# Reading a minibinder interface: a Bacillus DUF3906 protein

Target, a DUF3906 domain-containing protein from Bacillus: MIHRYEIDFSVMYDGKVTDLQSAIIPANSLEEANKKLQSEVKRRLGKCVVTIDHTSLLVSEDSRYTIG

Starting minibinder, 88 residues: MSEDEKIIRMFAKQLEKMPPETARRVIESIKELRKEGASADELFALAIALMLSVPEEGNDFEVRMRFPKGLSPSLKALMKRLVRRLSQ

A model of the two together, with the target as the first chain:
Amino acid sequence: MIHRYEIDFSVMYDGKVTDLQSAIIPANSLEEANKKLQSEVKRRLGKCVVTIDHTSLLVSEDSRYTIG
Amino acid sequence: MSEDEKIIRMFAKQLEKMPPETARRVIESIKELRKEGASADELFALAIALMLSVPEEGNDFEVRMRFPKGLSPSLKALMKRLVRRLSQ
């Protein structure tokens, strides 16, 4: 079953750390969502460290609000 | 070297992996942010947000932008416009 997870994370790139960013990831589990986030951020930015602050399950009876 | 050029150089490899038109838009956006007065630290954070906001077909990755603390209203407005342009 696919859920939508909101993940707050920060990025360390070249020794510098960003303020928190937020992403929405469709996944079957929290573990899969975190893994997808890590992979996607690293794919886009290259070598970096992604630190996940927390992950929340988005609860929606009608998911038309944030379909990407 | 200006701060925008330093940021562009920092992400050169990632920019080279993008379609040329997309890379040009990201580079222009970084330069616009600097021209609007973004500090070095602000430009670093905003450039990363731009890179993460590039849309990709078939990819469900959606970034919700969070602004650096104290970012001016004009920079926030500019950044929102720049991210929207990346989606066109």

The binder's helix 1 meets target Tyr13 and Leu45. Its helix 3 runs from the target loop carrying Lys16 and Thr18 to a hydrophobic patch of Phe9, Val41 and Leu45. The next binder loop faces Glu40, Arg43 and Arg44 on a target helix, and a binder strand pairs with the target backbone at Ser22 and Ile24.

All structures and binding outcomes here are computed rather than measured. Each mutant is compared with the template, the best design so far.

## 1. A45T

Q: What happens when Ala45 in binder helix 3 becomes threonine?

A: With A45T, computed binding goes up. Alanine only grazes target Thr18 and Gln21, whereas threonine rests against Thr18 and hydrogen-bonds to the Asp19 backbone. Its added bulk and hydroxyl probably suit this polar loop. This mutant becomes the template.

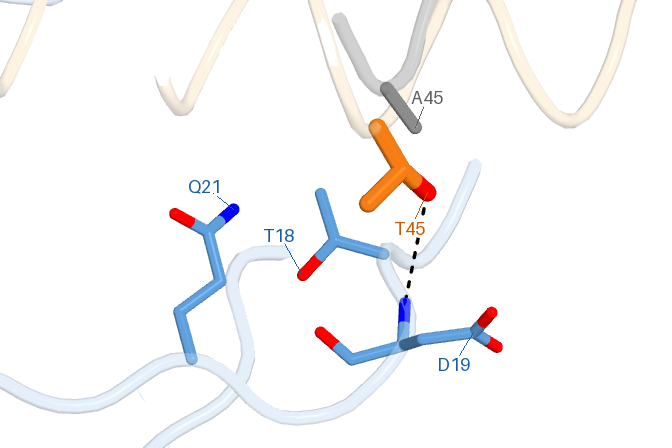
A45T, with the old side chain gray, the new one orange, and target Thr18, Asp19 and Gln21 blue. In every panel, a dashed line is a polar contact in that particular model; the text goes by what most predictions agree on, which may be fewer bonds.

## 2. D60G

Q: How does glycine compare with Asp60, just before the binder strand?

A: D60G underperforms in silico. Aspartate leans on target Pro26, while glycine only brushes Ile24 and Pro26. Lost contact and a more flexible backbone may both contribute. The template keeps Asp60.

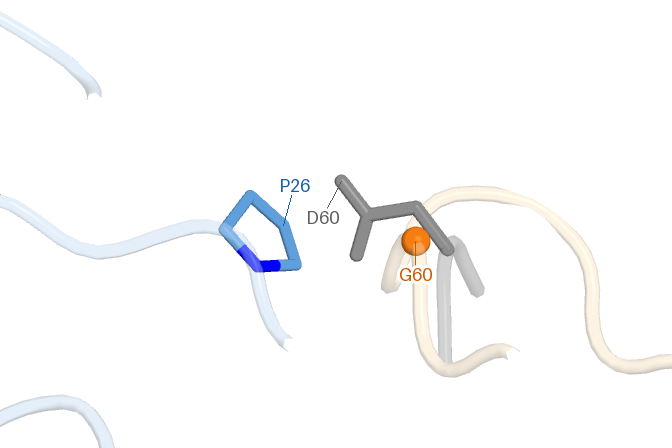
D60G beside target Pro26.

## 3. R64P

Q: What does proline do in place of Arg64 in the binder strand?

A: R64P leaves predicted binding about the same. Proline has no backbone NH, and it gives up arginine's backbone hydrogen bond with target Ser22 and contact with Ile24. Relief from the like charge of target Arg4 may compensate, along with new salt bridges from binder Asp60 and Arg66 to target Lys36 and Glu6, respectively. The replacement is not kept.

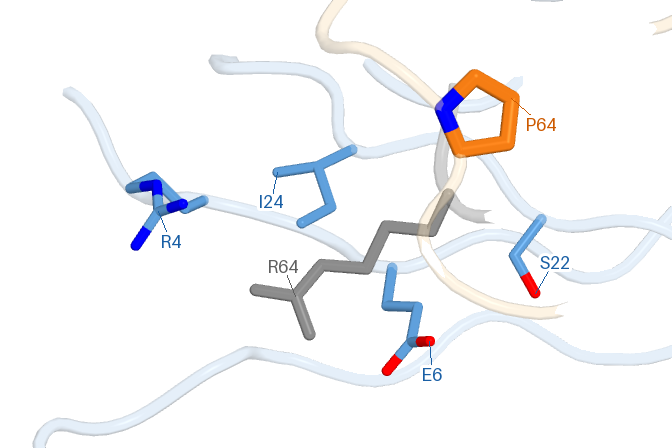
R64P with target Arg4, Glu6, Ser22 and Ile24.

## 4. F44I

Q: What if Phe44 in binder helix 3 becomes isoleucine?

A: Predicted binding is weaker for F44I. The ring spans target Tyr13, Lys16, Val17 and Thr18, but isoleucine reaches only Lys16. A broad side chain seems to cover this loop better, and Phe44 stays.

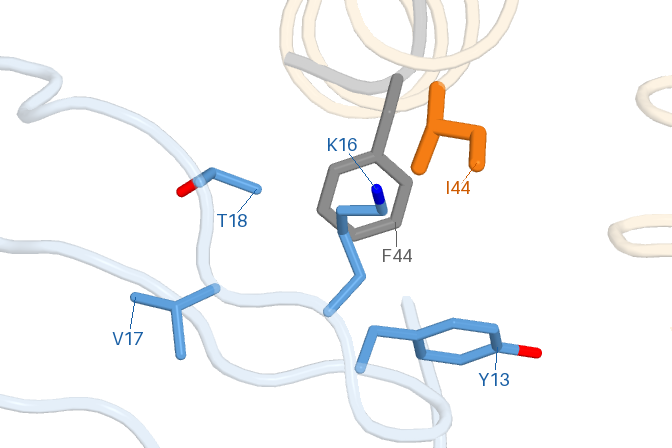
F44I with target Tyr13, Lys16, Val17 and Thr18.

## 5. M10Y

Q: How does tyrosine fare in place of Met10 in binder helix 1?

A: M10Y is predicted to destabilize the complex greatly. Tyrosine keeps methionine's contact with target Tyr13 and adds contact and a hydrogen bond with Asp14. However, binder Phe44 loses target Val17, and binder Thr45 loses its bond to target Asp19. The rigid ring may disturb how the binder sits on this loop. Met10 stays.

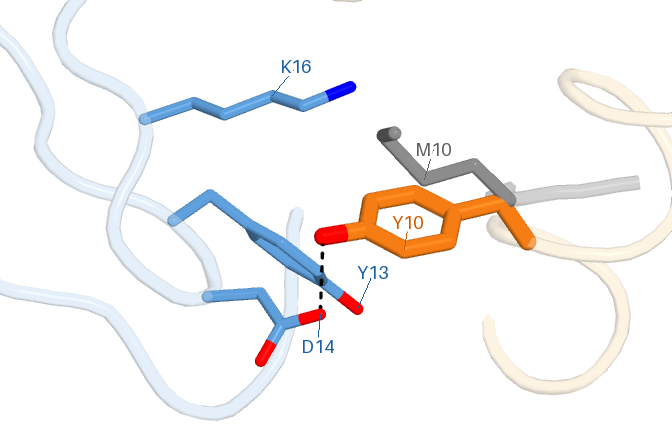
M10Y with target Tyr13, Asp14 and Lys16.

## 6. Q14E

Q: What follows from turning Gln14 in binder helix 1 into glutamate?

A: Computed binding is essentially unchanged by Q14E. Glutamate still hydrogen-bonds to target Tyr13 and touches Leu45. Lacking glutamine's amide donor, it loses the bond to the Leu45 backbone, though added packing against Tyr13 may offset this. The template keeps Gln14.

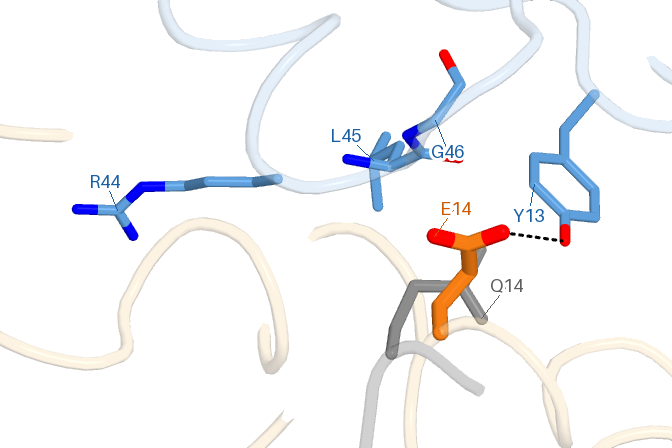
Q14E with target Tyr13, Arg44, Leu45 and Gly46.

## 7. M10F

Q: What about phenylalanine, a ring with no hydroxyl, at binder Met10?

A: M10F underperforms by a wide margin in silico and is dropped. The ring touches target Asp14 as well as Tyr13, while binder Phe44 again loses target Val17. Both aromatic mutants fare poorly, which points to the ring's bulk or rigidity rather than the hydroxyl.

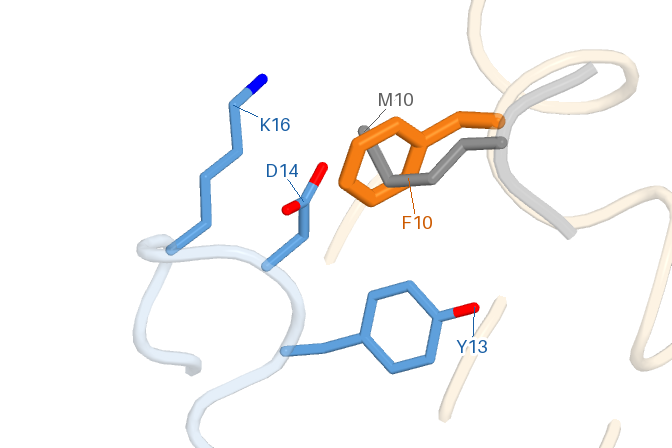
M10F with target Tyr13, Asp14 and Lys16.

## 8. S29G

Q: What is the effect of glycine at Ser29 in binder helix 2?

A: S29G outperforms the template in silico. Neither residue makes lasting contact with the target. Elsewhere, binder Thr45 and Pro68 settle against target Asp19, while binder Met51 leaves target Leu45. A small shift in the fold is possible, but the contacts do not establish a cause. The template now carries A45T and S29G.

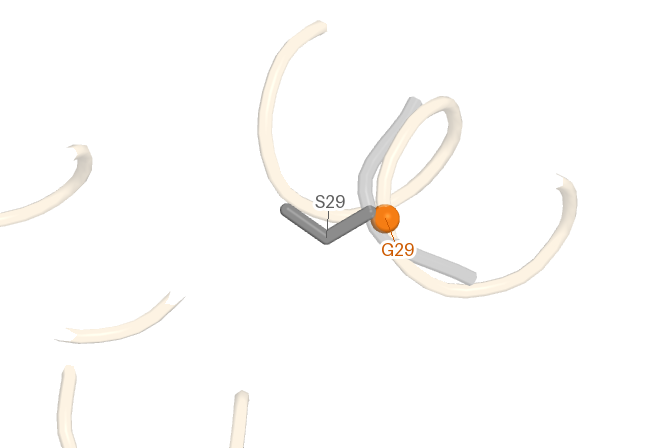
S29G, with no target residue close enough to draw.

## 9. D60G

Q: How does glycine at binder Asp60 behave on this new template?

A: Computed binding goes down sharply with D60G. Contact with target Pro26 again dwindles, and binder Gln14 loses its hydrogen bonds to target Tyr13 and Leu45. The Tyr13 bond disappears on both templates, suggesting that a looser loop affects distant contacts. Asp60 stays.

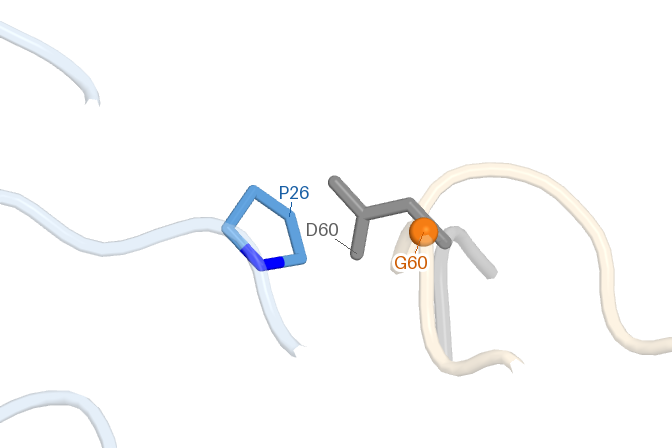
D60G next to target Pro26.

## 10. A49G

Q: What happens when Ala49 in binder helix 3 becomes glycine?

A: Predicted binding is much weaker for A49G, so alanine stays. Its light contact with target Gln21 vanishes, and binder Thr45 no longer rests against target Thr18 and Asp19. So faint a direct contact hardly explains the drop. Glycine may instead unsettle this central interface helix.

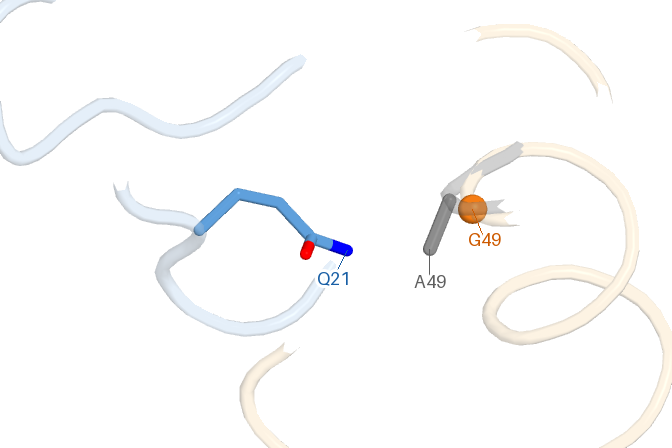
A49G beside target Gln21.

## 11. I48V

Q: How does valine compare with Ile48 in binder helix 3?

A: I48V performs about as well as the template in silico. Both branched side chains lie against target Thr18, so the extra carbon appears dispensable, although binder Phe44 loses contact with target Tyr13. The replacement is not carried forward.

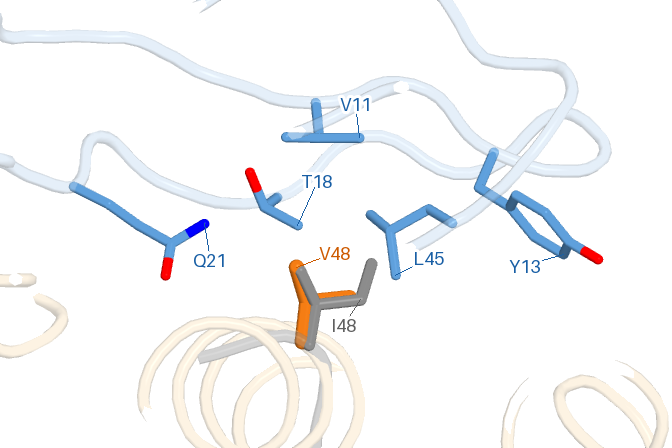
I48V with target Val11, Tyr13, Thr18, Gln21 and Leu45.

## 12. V54A

Q: What if Val54, in the binder loop after helix 3, becomes alanine?

A: V54A is predicted to destabilize the complex. Both residues hydrogen-bond through their backbone to target Arg44, so direct contact does not explain the difference. Valine's branching may help shape the loop, and the template keeps it.

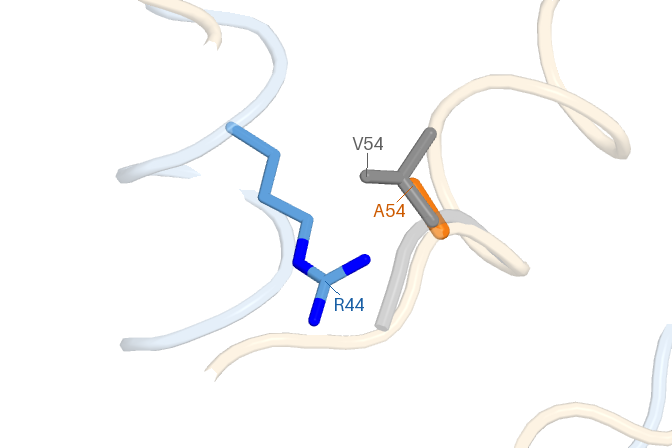
V54A beside target Arg44.

## 13. Q14E

Q: What does glutamate at binder Gln14 do with S29G present?

A: This time Q14E lowers computed binding and is set aside. Glutamate still touches target Leu45, but the hydrogen bonds to both Tyr13 and the Leu45 backbone are gone. The earlier Q14E mutant retains the Tyr13 bond, which may explain the different outcomes.

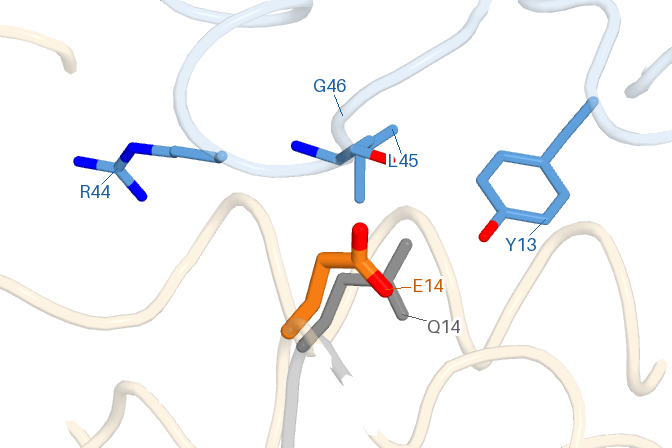
Q14E near target Tyr13, Arg44, Leu45 and Gly46.

## 14. E56Y

Q: How does tyrosine fare at binder loop residue Glu56?

A: E56Y underperforms heavily in silico. Glutamate sits near the like charge of target Glu40 but forms a salt bridge with Arg43 and touches Arg44. Tyrosine lies against both arginines without pairing charges. The salt bridge probably outweighs the repulsion, and Glu56 stays.

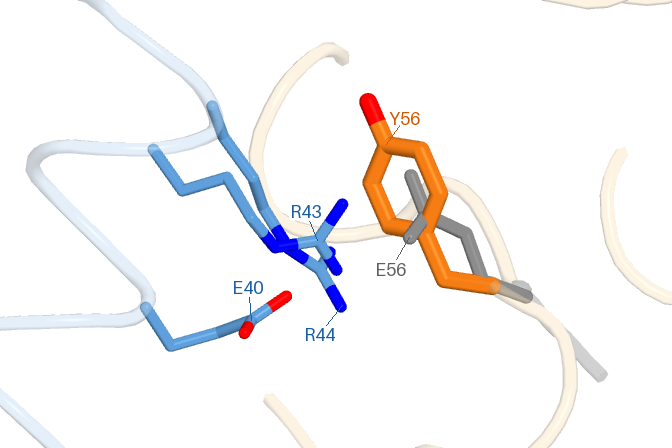
E56Y with target Glu40, Arg43 and Arg44.

## 15. L52M

Q: What does methionine do in place of Leu52 in binder helix 3?

A: With L52M, predicted binding is far weaker. Methionine keeps leucine's contacts with target Val41, Arg44 and Leu45 but misses Phe9. Binder Thr45 also loses its hold on target Thr18 and Asp19. Branched leucine seems to fit the patch better than a flexible chain, and it stays.

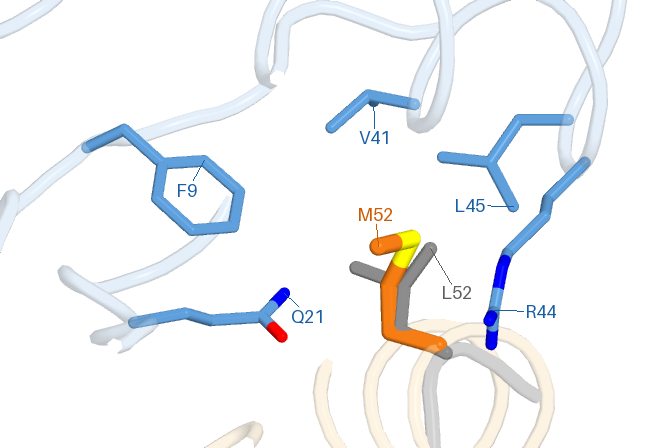
L52M with target Phe9, Gln21, Val41, Arg44 and Leu45.

## 16. F61H

Q: What happens when binder loop residue Phe61 becomes histidine?

A: F61H makes little difference to computed binding. Phenylalanine contacts target Ala23, Ile25, Leu37, Glu40 and Arg44, while the more polar histidine only skims Pro26 and Glu40. A new salt bridge from binder Glu56 to target Arg44 may help, but the contacts do not fully explain this tolerance. The template keeps Phe61.

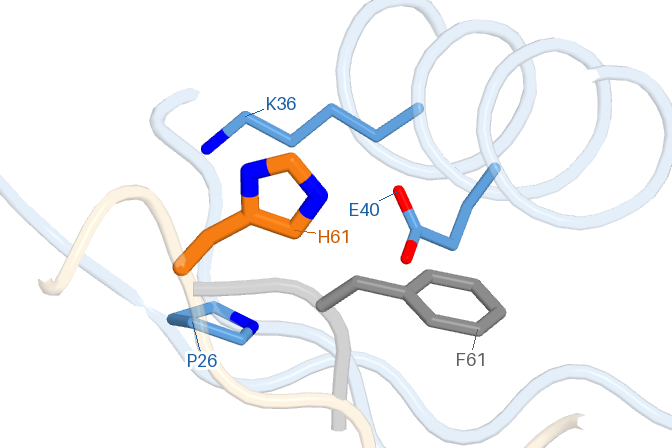
F61H, with the old binder laid onto the new pose, near target Pro26, Lys36 and Glu40.

## 17. L52W

Q: How does tryptophan compare with binder Leu52?

A: L52W is predicted to destabilize the complex severely. Tryptophan keeps target Phe9 and Val41 and reaches Ala23, but loses packing against Arg44 and Leu45, though the backbone bond to Arg44 survives. Binder Phe61 loses target Ala23 and Arg44, which suggests crowding. Leu52 stays.

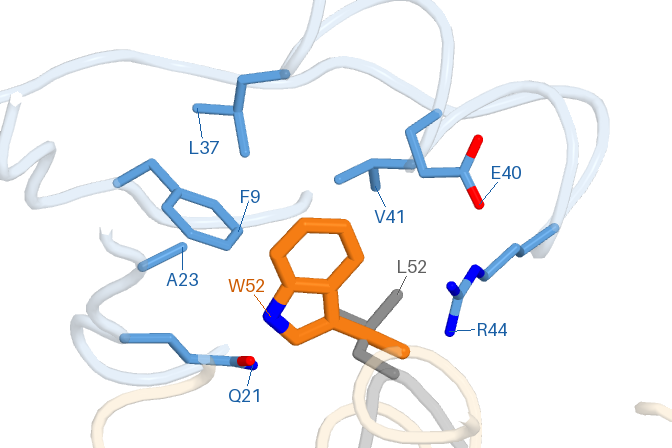
L52W with target Phe9, Gln21, Ala23, Leu37, Glu40, Val41 and Arg44.

## The final design

The best design carries A45T and S29G. It far outperforms the start in silico, and its interface is predicted with confidence.

Final sequence: MSEDEKIIRMFAKQLEKMPPETARRVIEGIKELRKEGASADELFTLAIALMLSVPEEGNDFEVRMRFPKGLSPSLKALMKRLVRRLSQ

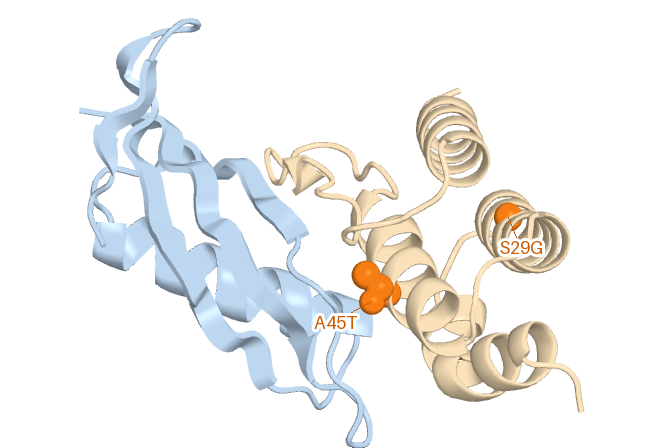
The final complex, with the target pale blue, the binder pale orange, and the replacements A45T and S29G as orange spheres.

## What this target wants

Along the target loop from Tyr13 to Asp19, the predictions favor a broad ring at binder position 44, a small hydrogen-bonding threonine at 45, and flexible methionine rather than an aromatic ring at 10. Glutamine at binder position 14 links target Tyr13 and Leu45, and glutamate is at best neutral there.

Against the target helix, they favor leucine over methionine or tryptophan at binder position 52, valine over alanine at 54, and a negative charge at 56 to pair with target Arg43.

Binder positions 48, 61 and 64 each tolerate the one replacement tried, so plentiful contacts need not make a residue essential. Glycine depends on location: the predictions favor it at binder position 29, away from the target, and argue against it at 49 and 60.